Shaping a helical minibinder to an OmpR/PhoB-type domain

This site asks a binder to cover exposed hydrophobic side chains and proline-containing loops while accommodating the charged groups scattered among them. Burying the former generally helps, but taking water away from the latter has a cost. The target is an OmpR/PhoB-type domain-containing protein from a Ktedonobacteraceae bacterium, and the binder has 67 residues, with helix 1 and helix 2 both at the interface.

Target sequence: MSQQFKYFQLHPLLAETTHLILNYDQGILSLVVGEEILEQQLLSPSEMYVIDALLKNYPEYCPYEAVLAAMTGKSIDACREKVLWGLEEGTVDVVMRPVRNLLGRCRLKLRPFGIEIKSLVHMGYLLVPLKRKSGARVNFSTLERVEKK

Starting binder: MSEEEYEEELDKFLKEFEKMAKIFLKLMRKAKKKKGDAAARKVYKEFLEFNKSVRKSIRKLSEKAEK

This is the structural model for those sequences.
């Protein structure tokens, strides 16, 4: 009965006609243009929670403590104190180490949607358009996926 | 603002932001060495306020691109 879906309009990350739909129950992220599903990815629970945090913060960057909170289930305030301690000691890389492998998997899951996770040194993570080797933006909202005309 | 213009402006902004973040961390660590942990934490709190300002600026730029 409860749908537990969330729709994300992420312009200018994605084109205006494009939405992401996250199915929390099944852990499925879908790229939708109009009524067409153009891409889907199955997310593990951990990947889902982190990707959800990234999407909810867009267009802002997602700070380190929010990613930690998403992964661990601990309060944002507790996670912020860990990040502060890491920055004071020069050990942020140690604090964030448990998240790095998970973020790597999240990056792989988001690439088919044309989305990249950019690391902002000492701050957190920002969703940006995935660029091809030529620097051109990957665009999934265009005609190769359109069946009409 | 076109999507290409947004990407260019965001990239320029993020490069400057990262330079500022490095400066804050140098100040924080210098404060720790000279005056101890309390001084470093005070600098870090200023860095957190800067981070909040940066996040708002990124959102504002994004809003221009939507129009």
């Amino acid at each position: 009965m409860s749908q537990q879906f969330k729709y994300f309009q992420l312009h200018p990350l994605l084109a205006e006609t494009t939405h992401l739909i996250l199915n929390y129950d099944q852990g499925i992220l879908s790229l939708v243009v109009g009524e067409e599903i153009l891409e889907q990815q199955l997310l593990s629970p951990s990947e889902m929670y982190v990707i959800d945090a990234l999407l909810k913060n867009y267009p802002e960057y997602c700070p380190y403590e929010a990613v930690l909170a998403a992964m661990t289930g601990k309060s944002i305030d507790a996670c912020r104190e860990k990040v502060l301690w890491g920055l004071e000691e020069g050990t942020v890389d140690v604090v964030m180490r448990p998240v790095r492998n998970l973020l790597g998997r999240c990056r792989l899951k988001l690439r088919p949607f044309g989305i990249e996770i950019k690391s902002l040194v000492h701050m957190g993570y920002l969703l940006v358009p995935l660029k091809r080797k030529s620097g051109a933006r990957v665009n999934f909202s265009t005609l190769e996926r359109v069946e009409k005309k | 603002m076109s999507e290409e213009e947004y990407e260019e402006e965001l990239d320029k902004f993020l490069k400057e932001f990262e330079k500022m973040a490095k400066i804050f961390l140098k100040l924080m660590r210098k404060a720790k060495k000279k005056k101890g942990d309390a001084a470093a934490r005070k600098v870090y709190k200023e860095f957190l306020e800067f981070n909040k300002s940066v996040r708002k600026s990124i959102r504002k730029l994004s809003e221009k691109a939507e129009k």

Every structure and outcome here comes from computer prediction, with nothing measured in the lab. Substitutions are always in the binder, and each variant is made from and compared with the incumbent, the best design so far.

Combining L14I, E18K, L25I and N51H is predicted to be neutral for binding. On helix 1, I14 keeps target K118 and L120 but loses L126, K18 remains peripheral, and I25 touches what leucine did. On helix 2, H51 packs against target Y61 and M123 and hydrogen bonds to Y61. Gains and losses may cancel, and the incumbent stays.

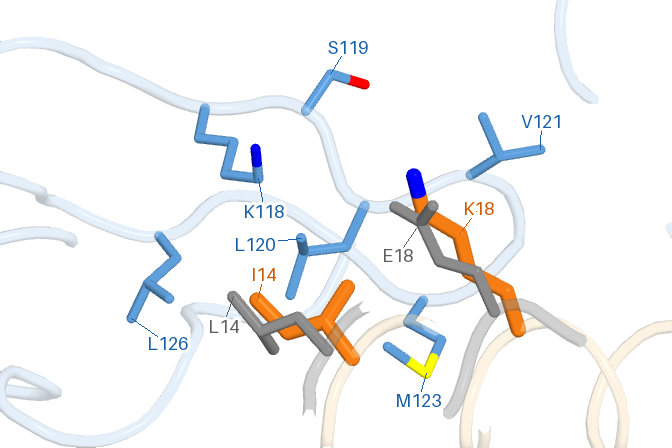
L14I and E18K near target K118, L120, V121 and L126, with old side chains gray, new ones orange and target residues blue. These views use one predicted model apiece and draw its polar contacts as dashes; the discussion ignores those that don't recur across predictions.

Our calculations indicate that R41Y is neutral toward complex formation. This helix 2 arginine only grazes target E81, L84 and E88, and tyrosine finds no steady partner. There seems little to lose here, and arginine is retained.

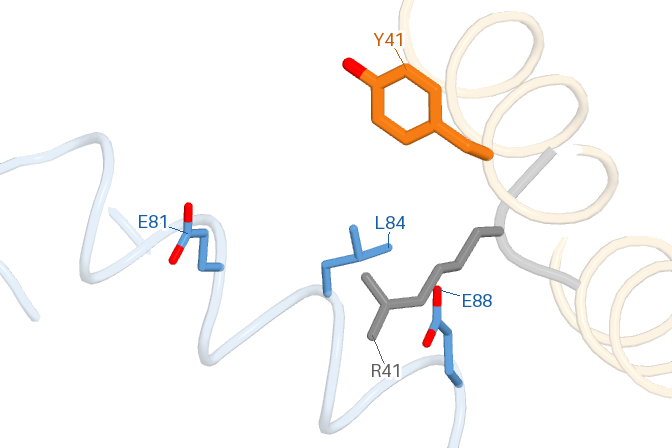
R41Y beside target E81, L84 and E88.

If M28I and Y44V are made, binding is expected to be better. Both face a target helix. I28 eases away from target L87 and E88, while V44 trades target L84 for E88 and keeps L87. Binder F47 and L48 now reach target L87 and L84 respectively, so smaller side chains may let their neighbors settle in. The pair becomes part of the incumbent.

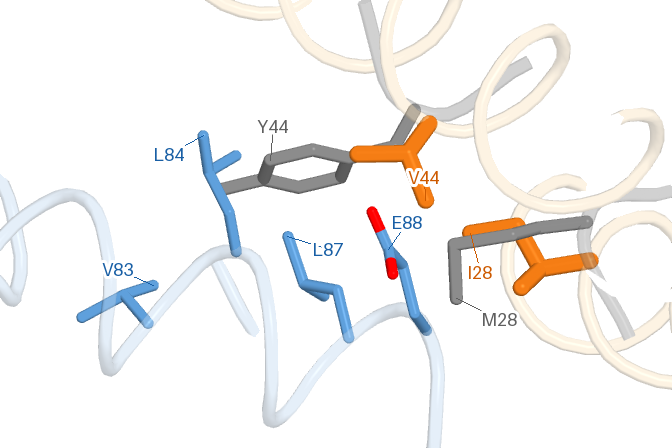
Y44V and M28I against target L84, L87 and E88.

The set E18D, I28T, K32F and F50V is predicted to be strongly unfavorable for binding. The variant has no reliable placement on the target, so its contacts cannot be read. K32F removes the charge that paired with target E89, and F50, which had no steady target contact, may have supported the binder's fold. Neither explanation is isolated, and the set is dropped.

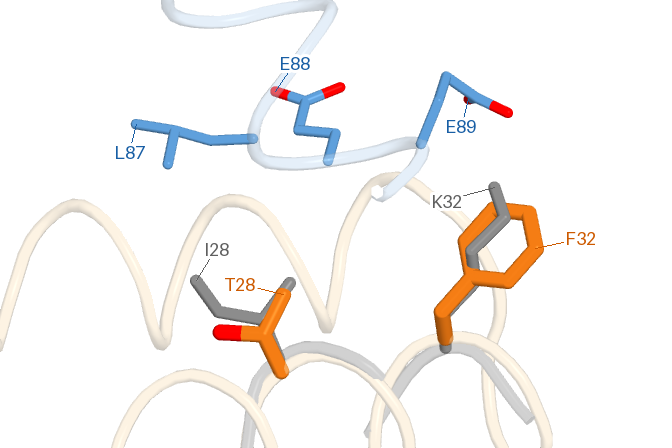
K32F and I28T near target L87, E88 and E89, with the variant laid onto the earlier design's pose.

Our calculations indicate that L14M leaves complex formation about the same. Methionine covers target K118, L120 and L126 just as leucine does, suggesting that this strand surface accepts either similarly sized hydrophobic side chain. Leucine stays.

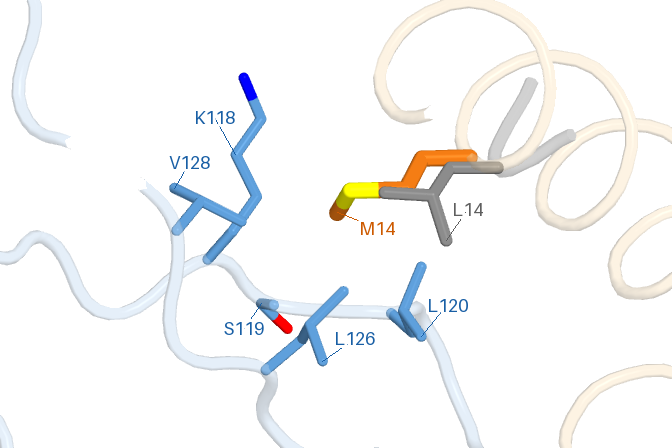
L14M over target K118, L120 and L126.

If R55N and I58W are made on helix 2, binding is expected to be poorer. N55 keeps the hydrogen bond to the backbone of target Y61 but gives up arginine's salt bridge to target E60 and hydrogen bond to N57. W58 presses against target P59, E60 and L126, while binder E7, L10 and L14 each lose contact with part of the target. The bulky ring may be displacing helix 1, and the pair is discarded.

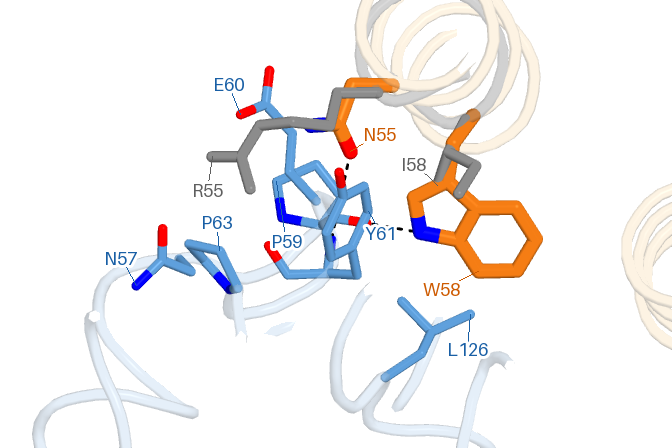
R55N and I58W near target N57, P59, E60, Y61 and L126.

Pairing R59V with E66F is predicted to be unfavorable for binding. V59 still touches target E60 but loses the salt bridge and the packing on target P59. F66, at the end of helix 2, meets target H11 as glutamate did. Either substitution could be responsible, and neither is kept.

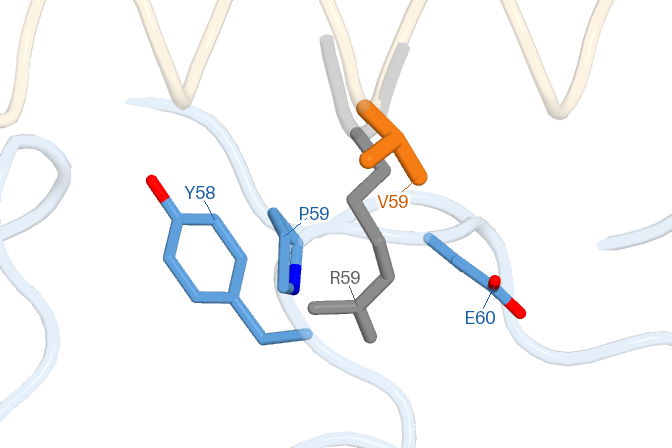
R59V beside target Y58, P59 and E60.

Our calculations indicate that R55N with E66V strongly favors complex formation, and this becomes the incumbent. N55 again packs on target E60 and Y61 and bonds to the Y61 backbone, so a short amide appears sufficient at this loop. V66 stays on target H11, and binder D11 gains a salt bridge with target K131. Credit cannot be divided, but the result casts suspicion on tryptophan in the earlier R55N variant.

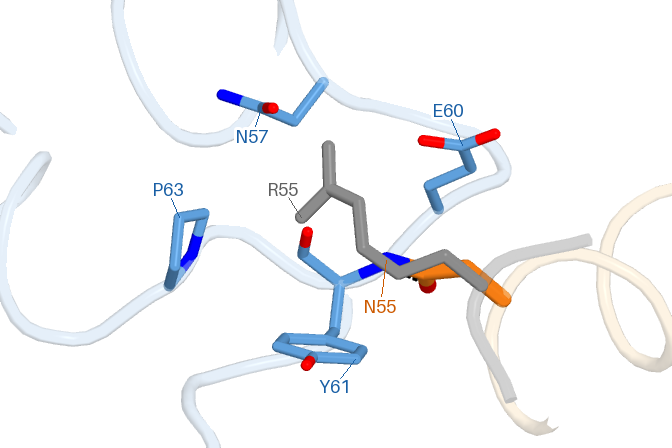
R55N near target N57, E60, Y61 and P63.

If L14Y and F17M are made, binding is expected to be poorer. Y14 keeps leucine's partners and adds target V128, while M17 loses phenylalanine's faint contact with target M123. The contacts do not clearly explain the decline, and the incumbent stands.

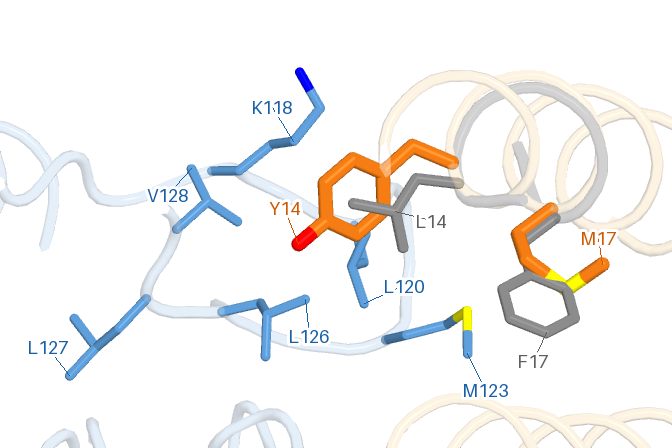
L14Y and F17M near target K118, L120, M123, L126 and V128.

L14D is predicted to be unfavorable for binding. Aspartate forms a salt bridge with target K118 and still touches L120, though no longer L126. The ion pair probably cannot repay the cost of placing a carboxylate on a largely hydrophobic patch, so leucine remains.

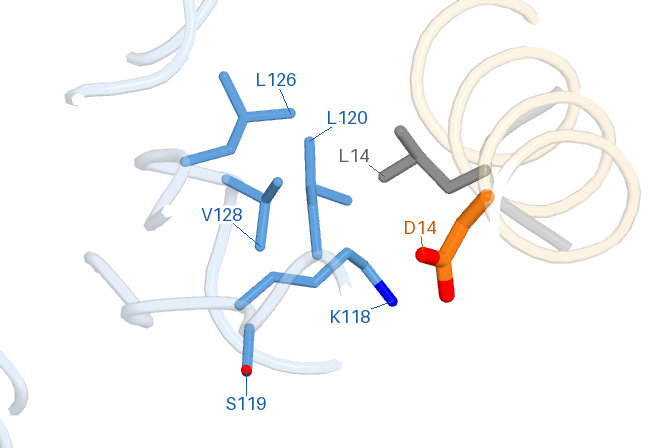
L14D against target K118, L120 and L126.

Our calculations indicate that A65L strongly disfavors complex formation. Both side chains pack on target P12, so the contacts alone offer no explanation. Plausibly helix 2 passes so near this proline that only a small residue fits. Alanine is kept.

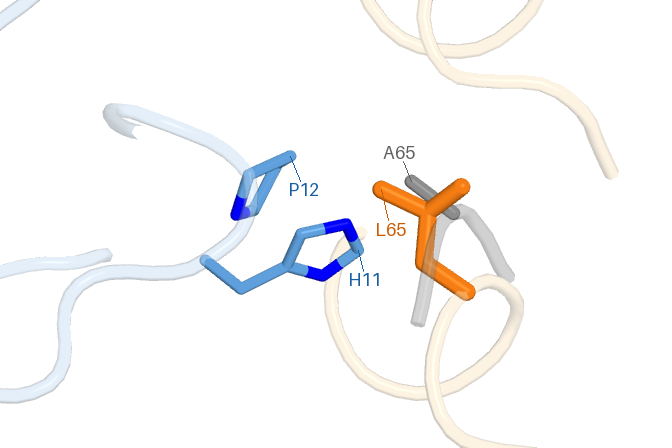
A65L beside target H11 and P12.

If L14E and R59K are made, binding is expected to be much poorer. E14 lies on target K118 and L120 without forming a salt bridge. K59 barely reaches target P59 and E60, and binder E7 loses its ion pair with target R137. Given the aspartate result, the acid at 14 is the likelier cause. The pair is rejected.

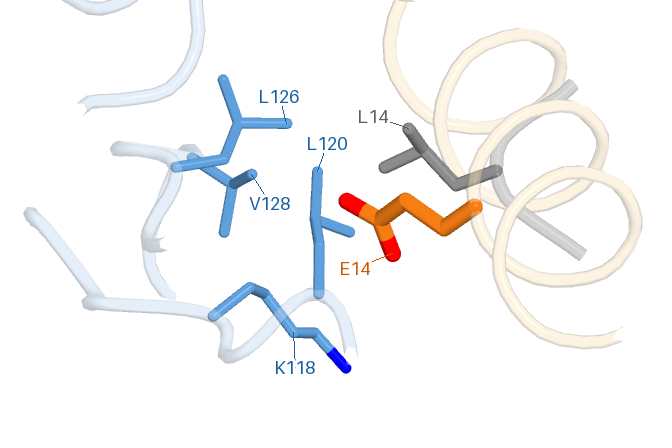
L14E over target K118, L120, L126 and V128.

I58L is predicted to be favorable for binding and joins the incumbent. Leucine keeps target L126 and adds E60, while binder Y6 and L10 gain packing on target P129 and V128. Since the volume is unchanged, the benefit probably comes from branching farther from the backbone, perhaps helped by leucine's greater preference for helices.

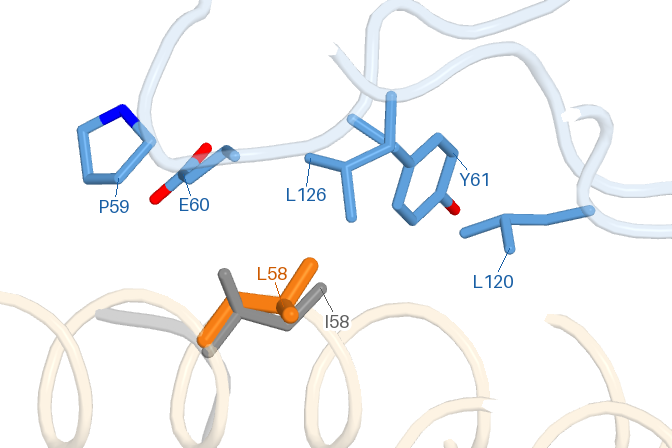
I58L among target P59, E60, Y61 and L126.

Our calculations indicate that L25A, R59K, S62A and V66S together favor complex formation, and all are carried forward. A25 still meets target H122, A62 adds target P12 to P59, and binder L58 now reaches target Y61. K59 and S66 barely touch the target. Smaller side chains may allow closer seating, though no substitution is isolated. The salt bridge from binder 59 to target E60 is lost, so it appears dispensable.

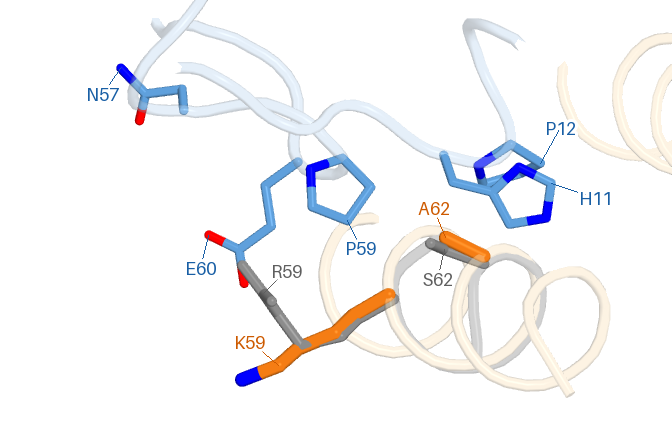
R59K and S62A near target H11, P12, P59 and E60.

If E18N and A21G are made, binding is expected to be comparable. N18 hydrogen bonds to the backbone of target S119 and V121, while G21 remains at the margin near target H122. Glycine's cost to helix stability may offset the new bonds, and the incumbent is unchanged.

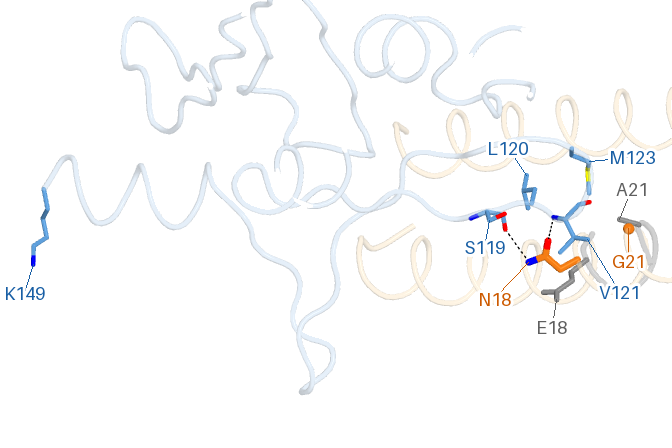
E18N and A21G near target S119, L120, V121 and M123.

L58F with A62M is predicted to be strongly unfavorable for binding. F58 leaves target E60 and Y61 for L120, keeping L126. M62 adds target Y58, while binder Y6 loses its hydrogen bond to that tyrosine. Enlarging both residues probably crowds the helix against the target loops, and neither is adopted.

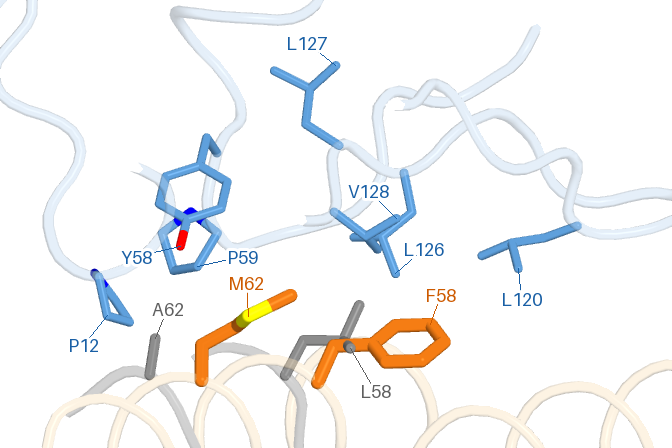
L58F and A62M near target P12, Y58, P59, L120 and L126.

Our calculations indicate that D11L with A65L disfavors complex formation. L11 loses the salt bridge to target K131 and finds no replacement, while L65 again sits on target P12. Because A65L was harmful alone, this says little about the value of D11. Both are dropped.

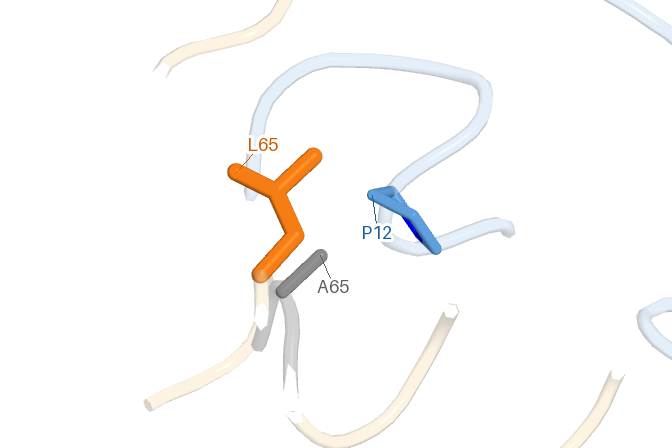
A65L against target P12.

The overall best design carries L25A, M28I, Y44V, R55N, I58L, R59K, S62A and E66S. It has a confidently modelled interface and is predicted to bind far better than the starting design.

Final binder: MSEEEYEEELDKFLKEFEKMAKIFAKLIRKAKKKKGDAAARKVVKEFLEFNKSVNKSLKKLAEKASK

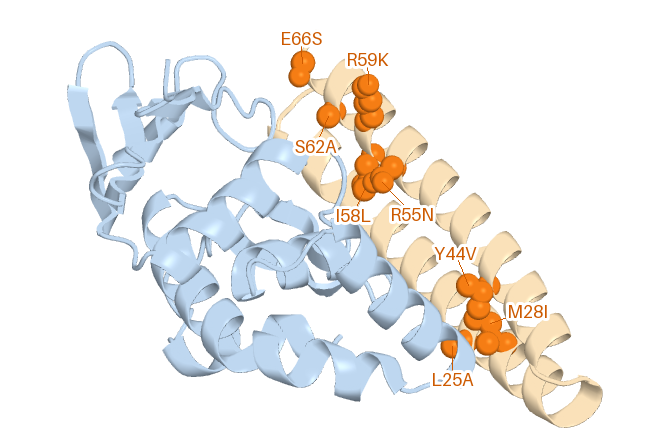
The final complex, with the target pale blue, the binder pale orange and side chains that differ from the start as orange spheres.

The predictions favor a binder that covers this target with modestly sized hydrophobic side chains. On helix 1, that means leucine or methionine at 14 over target K118 and L120, with Y6 and L10 covering target P12, P129 and V128. On helix 2, it means leucine at 58 against target E60, Y61 and L126, and alanine at 65 against target P12. Alanine at 62 also suits the target prolines, and V44, F47 and L48 cover target L84 and L87, though these were not tested individually.

Polar contacts in the favored model include N55 to the backbone of target Y61, Y6 to target Y58, and salt bridges from D11, K32 and R41 to target K131, E89 and E88 respectively. An added salt bridge or hydrogen bond does not by itself guarantee a predicted gain. The predictions argue against acids at 14 and bulk at 65 and, from combined substitutions only, against aromatic rings at 58 and a long side chain at 62.